# Interface variants of a nanobody against Haloarcula marismortui CitE1

The nanobody covered a surface of helices, strands and loops on L-malyl-CoA/beta-methylmalyl-CoA lyase (CitE1) from Haloarcula marismortui. The site combined nonpolar side chains, an accessible strand backbone and scattered charges, and was met mainly by the binder's CDR3 loop. All structures and effects on binding were computed, and none was tested experimentally.

Target sequence: MTRLCRTFQTAPAAIPNDNSAKFLVSGLTSKGFQAPDWLVPDIEDGTAPSMKDEAVDNIIEHIPDHADDFAGDILPRVEWAYDDANARERGIEQVTRLAEAVGEELDGFVFPKVGRLDDVRDAAGVIADAERDAGLPEGTLEMAIILETAPGRSDLREICQYATDSRLSGLVFGPVDYTAELGGRTLDGERPRWDGLLEALSNETSAADIVAIGGPFDQLFHERAGVTYYNAEGYADQVAYEATIGIDGSWSLHPKQTEQANRIHMPTVEEMERDLHKIESFNEAKREGTGAVVVDGQMVDEATYKNFANTVKTVRAIDETHPAQTEAYYDDDLLARARDVELIFG

Starting nanobody sequence: QVQLQESGGGLVQPGGSLRLSCAASGYTFDHWEMSWVRQAPGEGREWVSYISESGGSTYYADSVKGRFTIARDNVKNTLYLLMDSLKSDDTAVYYCARGFTVNKKGTIRFGMDVWGQGTQVTVSS

Co-folded model of the target and the binder:
Amino acid sequence: MTRLCRTFQTAPAAIPNDNSAKFLVSGLTSKGFQAPDWLVPDIEDGTAPSMKDEAVDNIIEHIPDHADDFAGDILPRVEWAYDDANARERGIEQVTRLAEAVGEELDGFVFPKVGRLDDVRDAAGVIADAERDAGLPEGTLEMAIILETAPGRSDLREICQYATDSRLSGLVFGPVDYTAELGGRTLDGERPRWDGLLEALSNETSAADIVAIGGPFDQLFHERAGVTYYNAEGYADQVAYEATIGIDGSWSLHPKQTEQANRIHMPTVEEMERDLHKIESFNEAKREGTGAVVVDGQMVDEATYKNFANTVKTVRAIDETHPAQTEAYYDDDLLARARDVELIFG
Amino acid sequence: QVQLQESGGGLVQPGGSLRLSCAASGYTFDHWEMSWVRQAPGEGREWVSYISESGGSTYYADSVKGRFTIARDNVKNTLYLLMDSLKSDDTAVYYCARGFTVNKKGTIRFGMDVWGQGTQVTVSS
């Protein structure tokens, strides 16, 4: 089954403001294409050191008010670091508190700055202990990790293989911390290109059937003549690239980016028309006893059919979670075909 | 469609007052921050004022501080700029803009993504 995560939206769980939960509540209440597939209340880098306890309090206060109306998944990012015992201790407390208070409303946790496989196993153990202490069924809370350390990168394959029988469901790329750990530099405004890492991430997560998520886009705004403009085109270009190399989702810092990434990750009307036509033609031929057929110059058999079926499965996953999005994006007739077509091979 | 439509501009004498309005539609108004930006003839744009989603936080450029007041009505989906003690230097096209902030690793960044067509304010004796 396809795990839906077109968007991984981090939202600071506390800020120094009269409305300290404003980004959290905005994420929980966004509508239409601004609603993320994964909302990540951020206790870690998004929240100042002096406000970590308030961030946890805000999550506990606001999640129950909104969880029933929020269609996506909610996975707080807690503190953690493979090489910082104090960060690990705070992360353990945060997972424990959150699982006890709102674990029935949460879908899992995001762990930053993980190290080698043993560190990933330790993080999974923290969640397991918190489930037990909170009286939650084993496996209720999933785990995603941020790949942003040299040791984590070194164990990428082993970490992905671990996911087969574990709560680990996704890997997220963190380019800023990764570059810093390697001693990388930004020269003349040029940022490191991690295309090779992203390709490896797509490969290893696909082999393990888990989600790969790209890193945040940090060229957020252009300044021209003293005025600051949102860089919509730059973000769209990064999301499109991620989609073309098989990254499943994109990191979003705000509902504006979530809207762009959600739309870009939609199968296009043209893709859906094309793939539905091939599926429908093959299904018709199969009823008539033919095992393969040429459609629009392409042989369609069991092996190639699965590629076209993936388009329909993706649309159905979006439609199940966010029917308002699919109903706005596709014509009624096209959407009905996607909902109704039989997937003989899958 | 997100749309912002300014109104209330016009000709006024130095020392006079005007109230600009910006009608917003096509989005959840109280989820987004708002700003006023102006552009004098032959010059670049100048940020004028900012207001948070709730209206609880406001900021002003030094050139207008104490004379201008930004306000919003989240029931009517309308942004306002109340301008008092107008000077000839305030002559400009005034734009309503939607924006937002992002907090990344403790750095708060603000920028604007949608703009109105503008309304002309002329201050002349």

Numbering runs sequentially along each chain, without an antibody scheme, and residues belong to the binder unless assigned to the target. Each variant was built on and compared with the incumbent, the best design up to that point.

## 1. Thr101Val

Thr101Val, in CDR3, gave far lower predicted affinity and was discarded. Thr101 had only grazed target Lys22, Phe23 and His254, and the variant could not be placed reliably. Valine has nearly the same shape but no hydroxyl, so that group may have supported the loop, although the sparse contacts did not explain the loss.

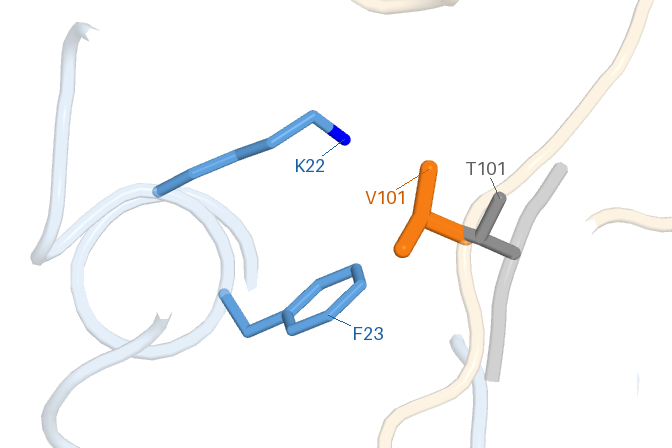
Thr101Val is shown with target Lys22 and Phe23, with the old side chain in gray, the new one in orange and target residues in blue. In every panel, a dashed line is a polar contact in that particular model; a bond that most other predictions lack is treated as absent in the text.

## 2. Val102Thr

Val102Thr, in CDR3, was expected to reduce affinity sharply and was rejected. Val102 had rested against target Leu220 and Leu253, whereas the variant had no dependable binding mode. A hydroxyl was probably costly to bury beside leucine side chains, which offer it no hydrogen bond.

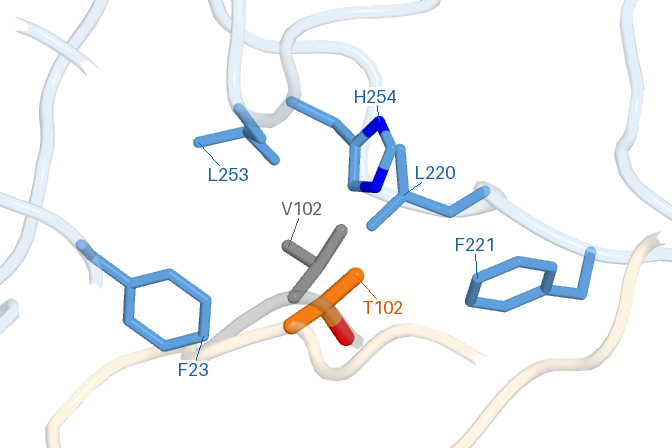
Val102Thr is shown with target Phe23, Leu220, Phe221, Leu253 and His254.

## 3. His31Gln

With His31Gln, in CDR1, predicted affinity was much lower, and the starting design remained the incumbent. The histidine had packed against target Thr29. Glutamine may have failed to replace that contact, but the modelled complex was too uncertain to tell.

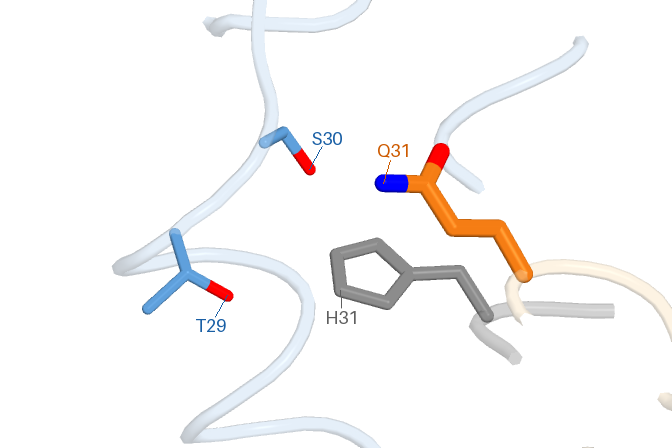
His31Gln is shown with target Thr29 and Ser30.

## 4. Met112Gln

Met112Gln, in CDR3, greatly lowered predicted affinity and was dropped. Met112 had formed main-chain hydrogen bonds with the backbone of target Thr228 and Tyr230, and no convincing complex emerged without it. Glutamine has the same backbone, so those bonds alone did not account for the result.

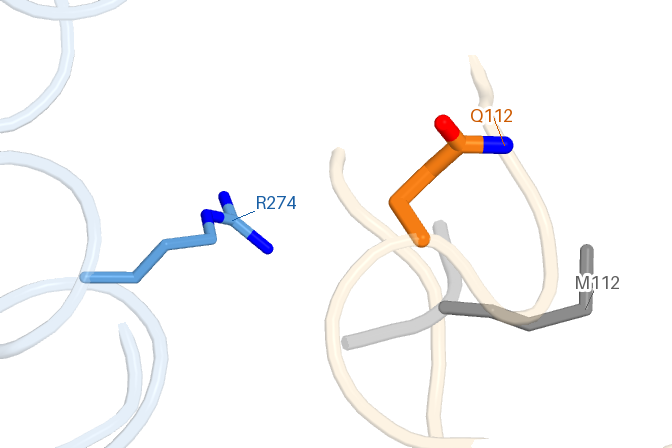
Met112Gln is shown with target Arg274, with the previous binder superimposed on the new pose.

## 5. Glu53Tyr

Predicted affinity was far lower for Glu53Tyr, in CDR2, which was set aside. Glu53 had lain against target Lys22 and formed a salt bridge with it. Tyrosine removed the charge and added bulk, but the variant's placement was unreliable and the cause remained unclear.

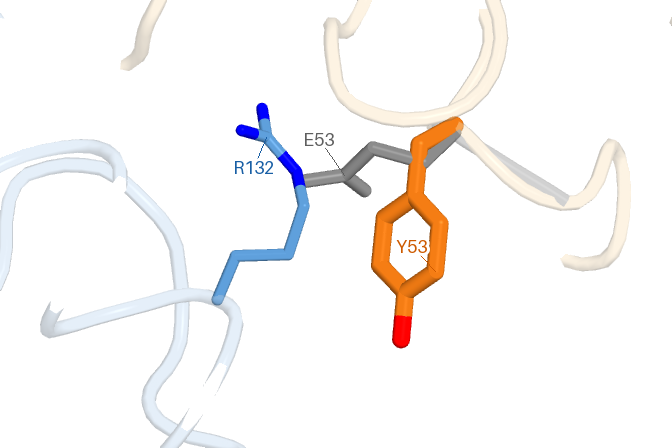
Glu53Tyr is shown with target Arg132, with the previous binder overlaid on the new pose.

## 6. His31Arg

His31Arg, in CDR1, was expected to enhance affinity, and this variant became the incumbent. Where histidine had simply leaned on target Thr29, arginine hydrogen-bonded to target Ser26, Thr29 and Ser30. It also packed against target Ser26 and bonded to its backbone. Its long reach and multiple hydrogen-bond donors probably suited this hydroxyl-rich patch in a way the shorter glutamine did not.

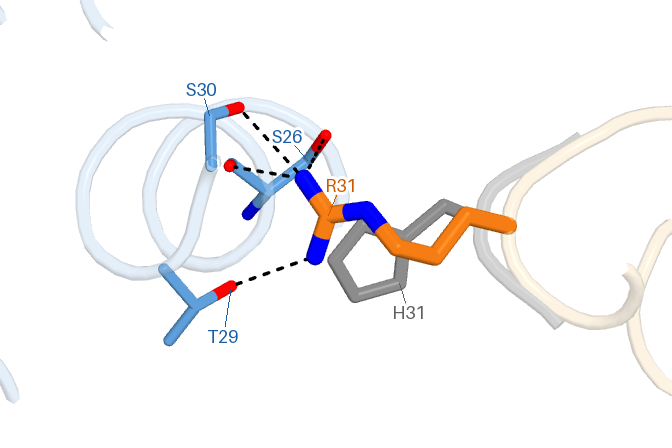
His31Arg is shown with target Ser26, Thr29 and Ser30.

## 7. Lys104Trp

Lys104Trp, in CDR3, gave higher predicted affinity and was carried forward with Arg31. Lysine had packed against target Asp218, its salt-bridge partner in the starting model. Tryptophan kept that packing and also reached target Pro216 and Leu253, while binder Lys105 gained contact with target Val176. Covering nonpolar surface with a broad indole ring was apparently worth more than the positive charge.

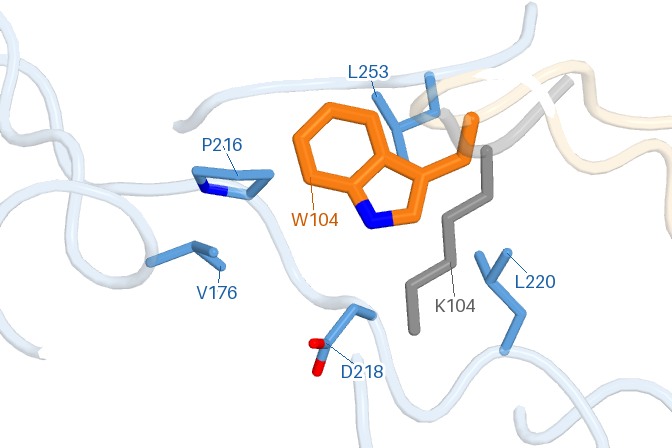
Lys104Trp is shown with target Val176, Pro216, Asp218, Leu220 and Leu253.

## 8. Glu53Trp + Phe100Gln

Glu53Trp + Phe100Gln, in CDR2 and CDR3, was expected to reduce affinity severely and was rejected. In the incumbent, Glu53 paired with target Lys22, and Phe100 nestled among target Phe221, Tyr230, His254 and Lys256. The variant yielded no trustworthy pose. Losing a ring from that largely aromatic cluster was a plausible cause, but this comparison could not separate the mutations.

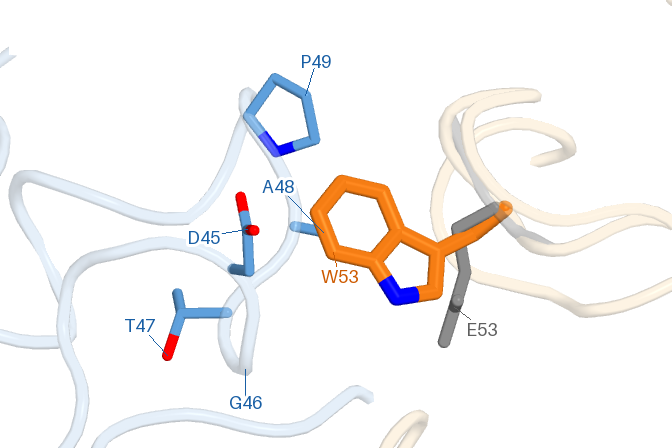
Glu53Trp is shown with target Asp45, Gly46, Thr47, Ala48 and Pro49, with the previous binder superimposed on the new pose.

## 9. Phe110His

Phe110His, in CDR3, left predicted affinity essentially unchanged and was not adopted. Both rings only brushed target Phe221 and Thr228, suggesting that this side chain contributed little. Elsewhere, Val102 lost its packing with target Leu253, as did Lys105 with target Val176, at no evident cost.

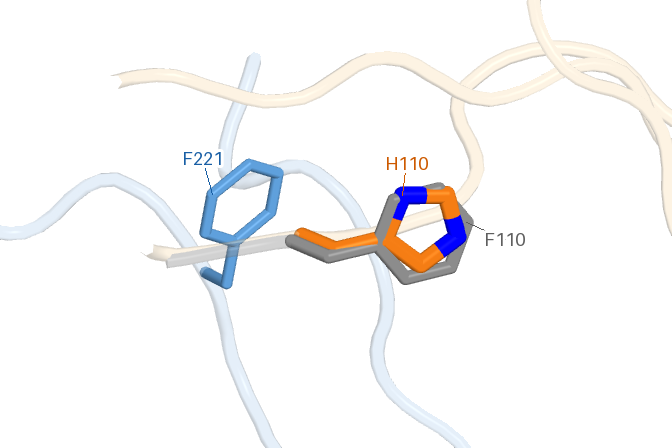
Phe110His is shown with target Phe221.

## 10. Phe110Trp + Met112Ser

For Phe110Trp + Met112Ser, both in CDR3, predicted affinity was much lower, and the incumbent stood. Phe110 had been marginal to the interface, while Met112 had paired with the target strand, and the variant could not be positioned with confidence. The Met112Gln result cast suspicion on the loss of methionine, although the bulkier tryptophan could also have contributed.

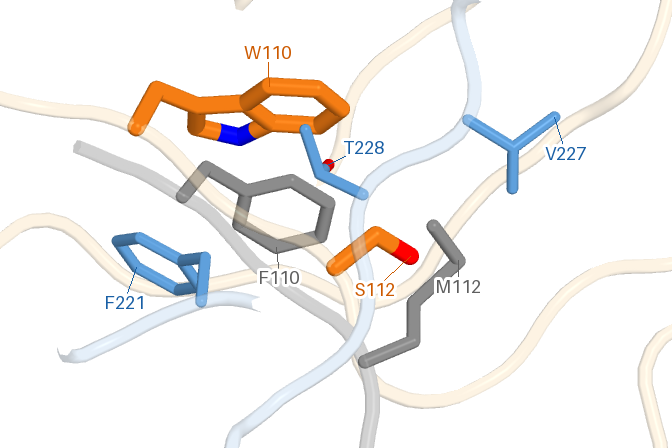
Phe110Trp + Met112Ser is shown with target Phe221, Val227 and Thr228.

## 11. Asn103Tyr + Phe110Tyr

Asn103Tyr + Phe110Tyr, both in CDR3, gave slightly higher predicted affinity, and the pair joined Arg31 and Trp104 in the incumbent. Asn103 had packed only against target Pro12, whereas tyrosine also covered target Ile15, Pro16 and Phe23, a nonpolar patch suited to a ring. Tyr110 gained a hydrogen bond from its backbone to target Thr228, and Thr101 settled against target Phe23. The small benefit could not be assigned to either mutation alone.

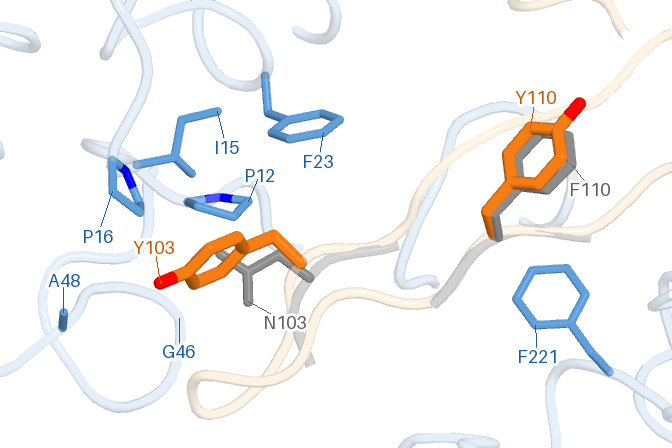
Asn103Tyr + Phe110Tyr is shown with target Pro12, Ile15, Pro16, Phe23, Gly46, Ala48 and Phe221.

## 12. Arg109Trp + Met112Lys

Arg109Trp + Met112Lys, both in CDR3, was expected to reduce affinity and was not kept. Trp109 retained arginine's contact with target Phe221 and added target Leu220. Lys112 preserved the backbone pairing and touched target Val227. However, Arg31 lost its hydrogen bonds to target Ser26 and Ser30 and shifted its contacts toward target Thr29. That change, or a charge beside the nonpolar valine, may have outweighed the extra packing, but neither mutation was tested alone.

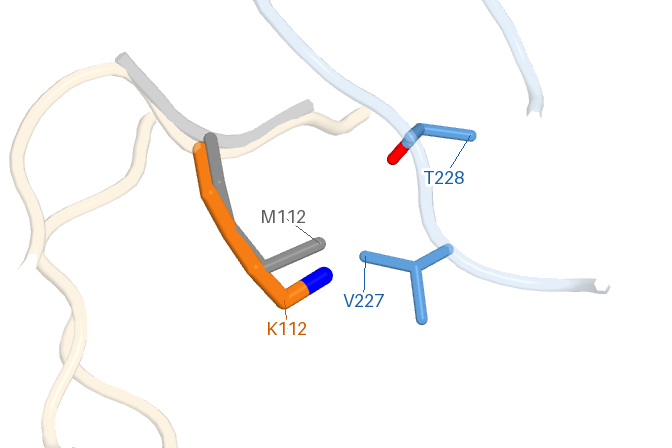
Met112Lys is shown with target Val227 and Thr228.

## 13. Trp32Tyr

Trp32Tyr, in CDR1, lowered predicted affinity, so tryptophan was retained. Its indole had lain against target His254 and Lys256. Tyrosine instead hydrogen-bonded to target Gln34, and binder Glu33 gained a salt bridge with target Lys22. These polar contacts apparently did not compensate for the larger ring's packing.

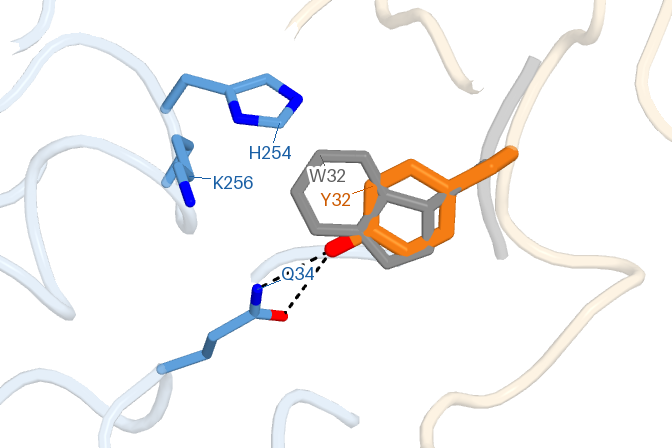
Trp32Tyr is shown with target Gln34, His254 and Lys256.

## 14. Glu53Trp

Glu53Trp alone, in CDR2, made no appreciable difference to predicted affinity and was not carried forward. Tryptophan replaced the salt bridge to target Lys22 with packing, and that lysine gained a salt bridge with binder Glu33 and a hydrogen bond with binder Thr101. Tyr103 reached target Gly46, while Arg31 lost its bonds to target Ser26 and Ser30, so gains and losses may have cancelled. This tolerance pointed to Phe100Gln as the likelier culprit in variant 8, although the incumbents differed. It also suggested that neither lost charge nor bulk alone explained Glu53Tyr.

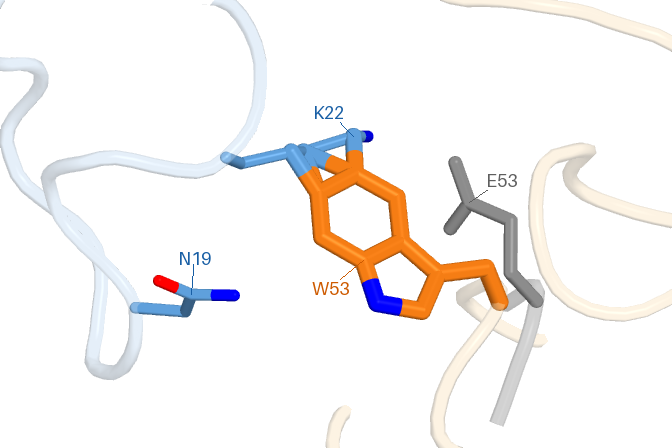
Glu53Trp is shown with target Asn19 and Lys22.

## Final design and target preferences

The best design was variant 11, carrying His31Arg + Asn103Tyr + Lys104Trp + Phe110Tyr. Its interface was modelled with confidence, and its predicted affinity was far higher than that of the starting nanobody.

Final sequence: QVQLQESGGGLVQPGGSLRLSCAASGYTFDRWEMSWVRQAPGEGREWVSYISESGGSTYYADSVKGRFTIARDNVKNTLYLLMDSLKSDDTAVYYCARGFTVYWKGTIRYGMDVWGQGTQVTVSS

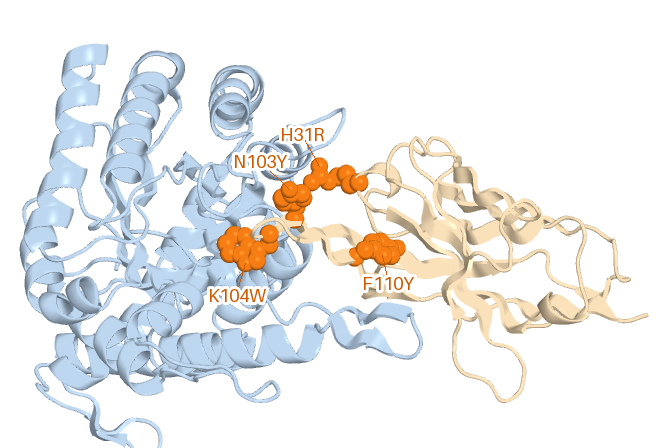
The final complex is shown with the target in pale blue, the binder in pale orange and side chains that differ from the start as orange spheres.

The predictions favored arginine at binder position 31, hydrogen-bonding to target Ser26, Thr29 and Ser30, and tryptophan at 104, which in the final model lay against target Pro216, Trp251 and Leu253. Tyrosines at 103 and 110 were mildly preferred as a pair. The models also favored keeping the large ring of Trp32 and probably that of Phe100 against target His254 and Lys256, nonpolar Val102 beside target Leu220, threonine at 101, and methionine at 112, where the backbones paired.

Changes to avoid, by the same predictions, were valine at 101, threonine at 102, glutamine at 31, tyrosine at 32 or 53, and glutamine or probably other polar residues at 112. Tryptophan at 53 and histidine at 110 were tolerated without benefit, and new contacts did not by themselves ensure higher predicted affinity.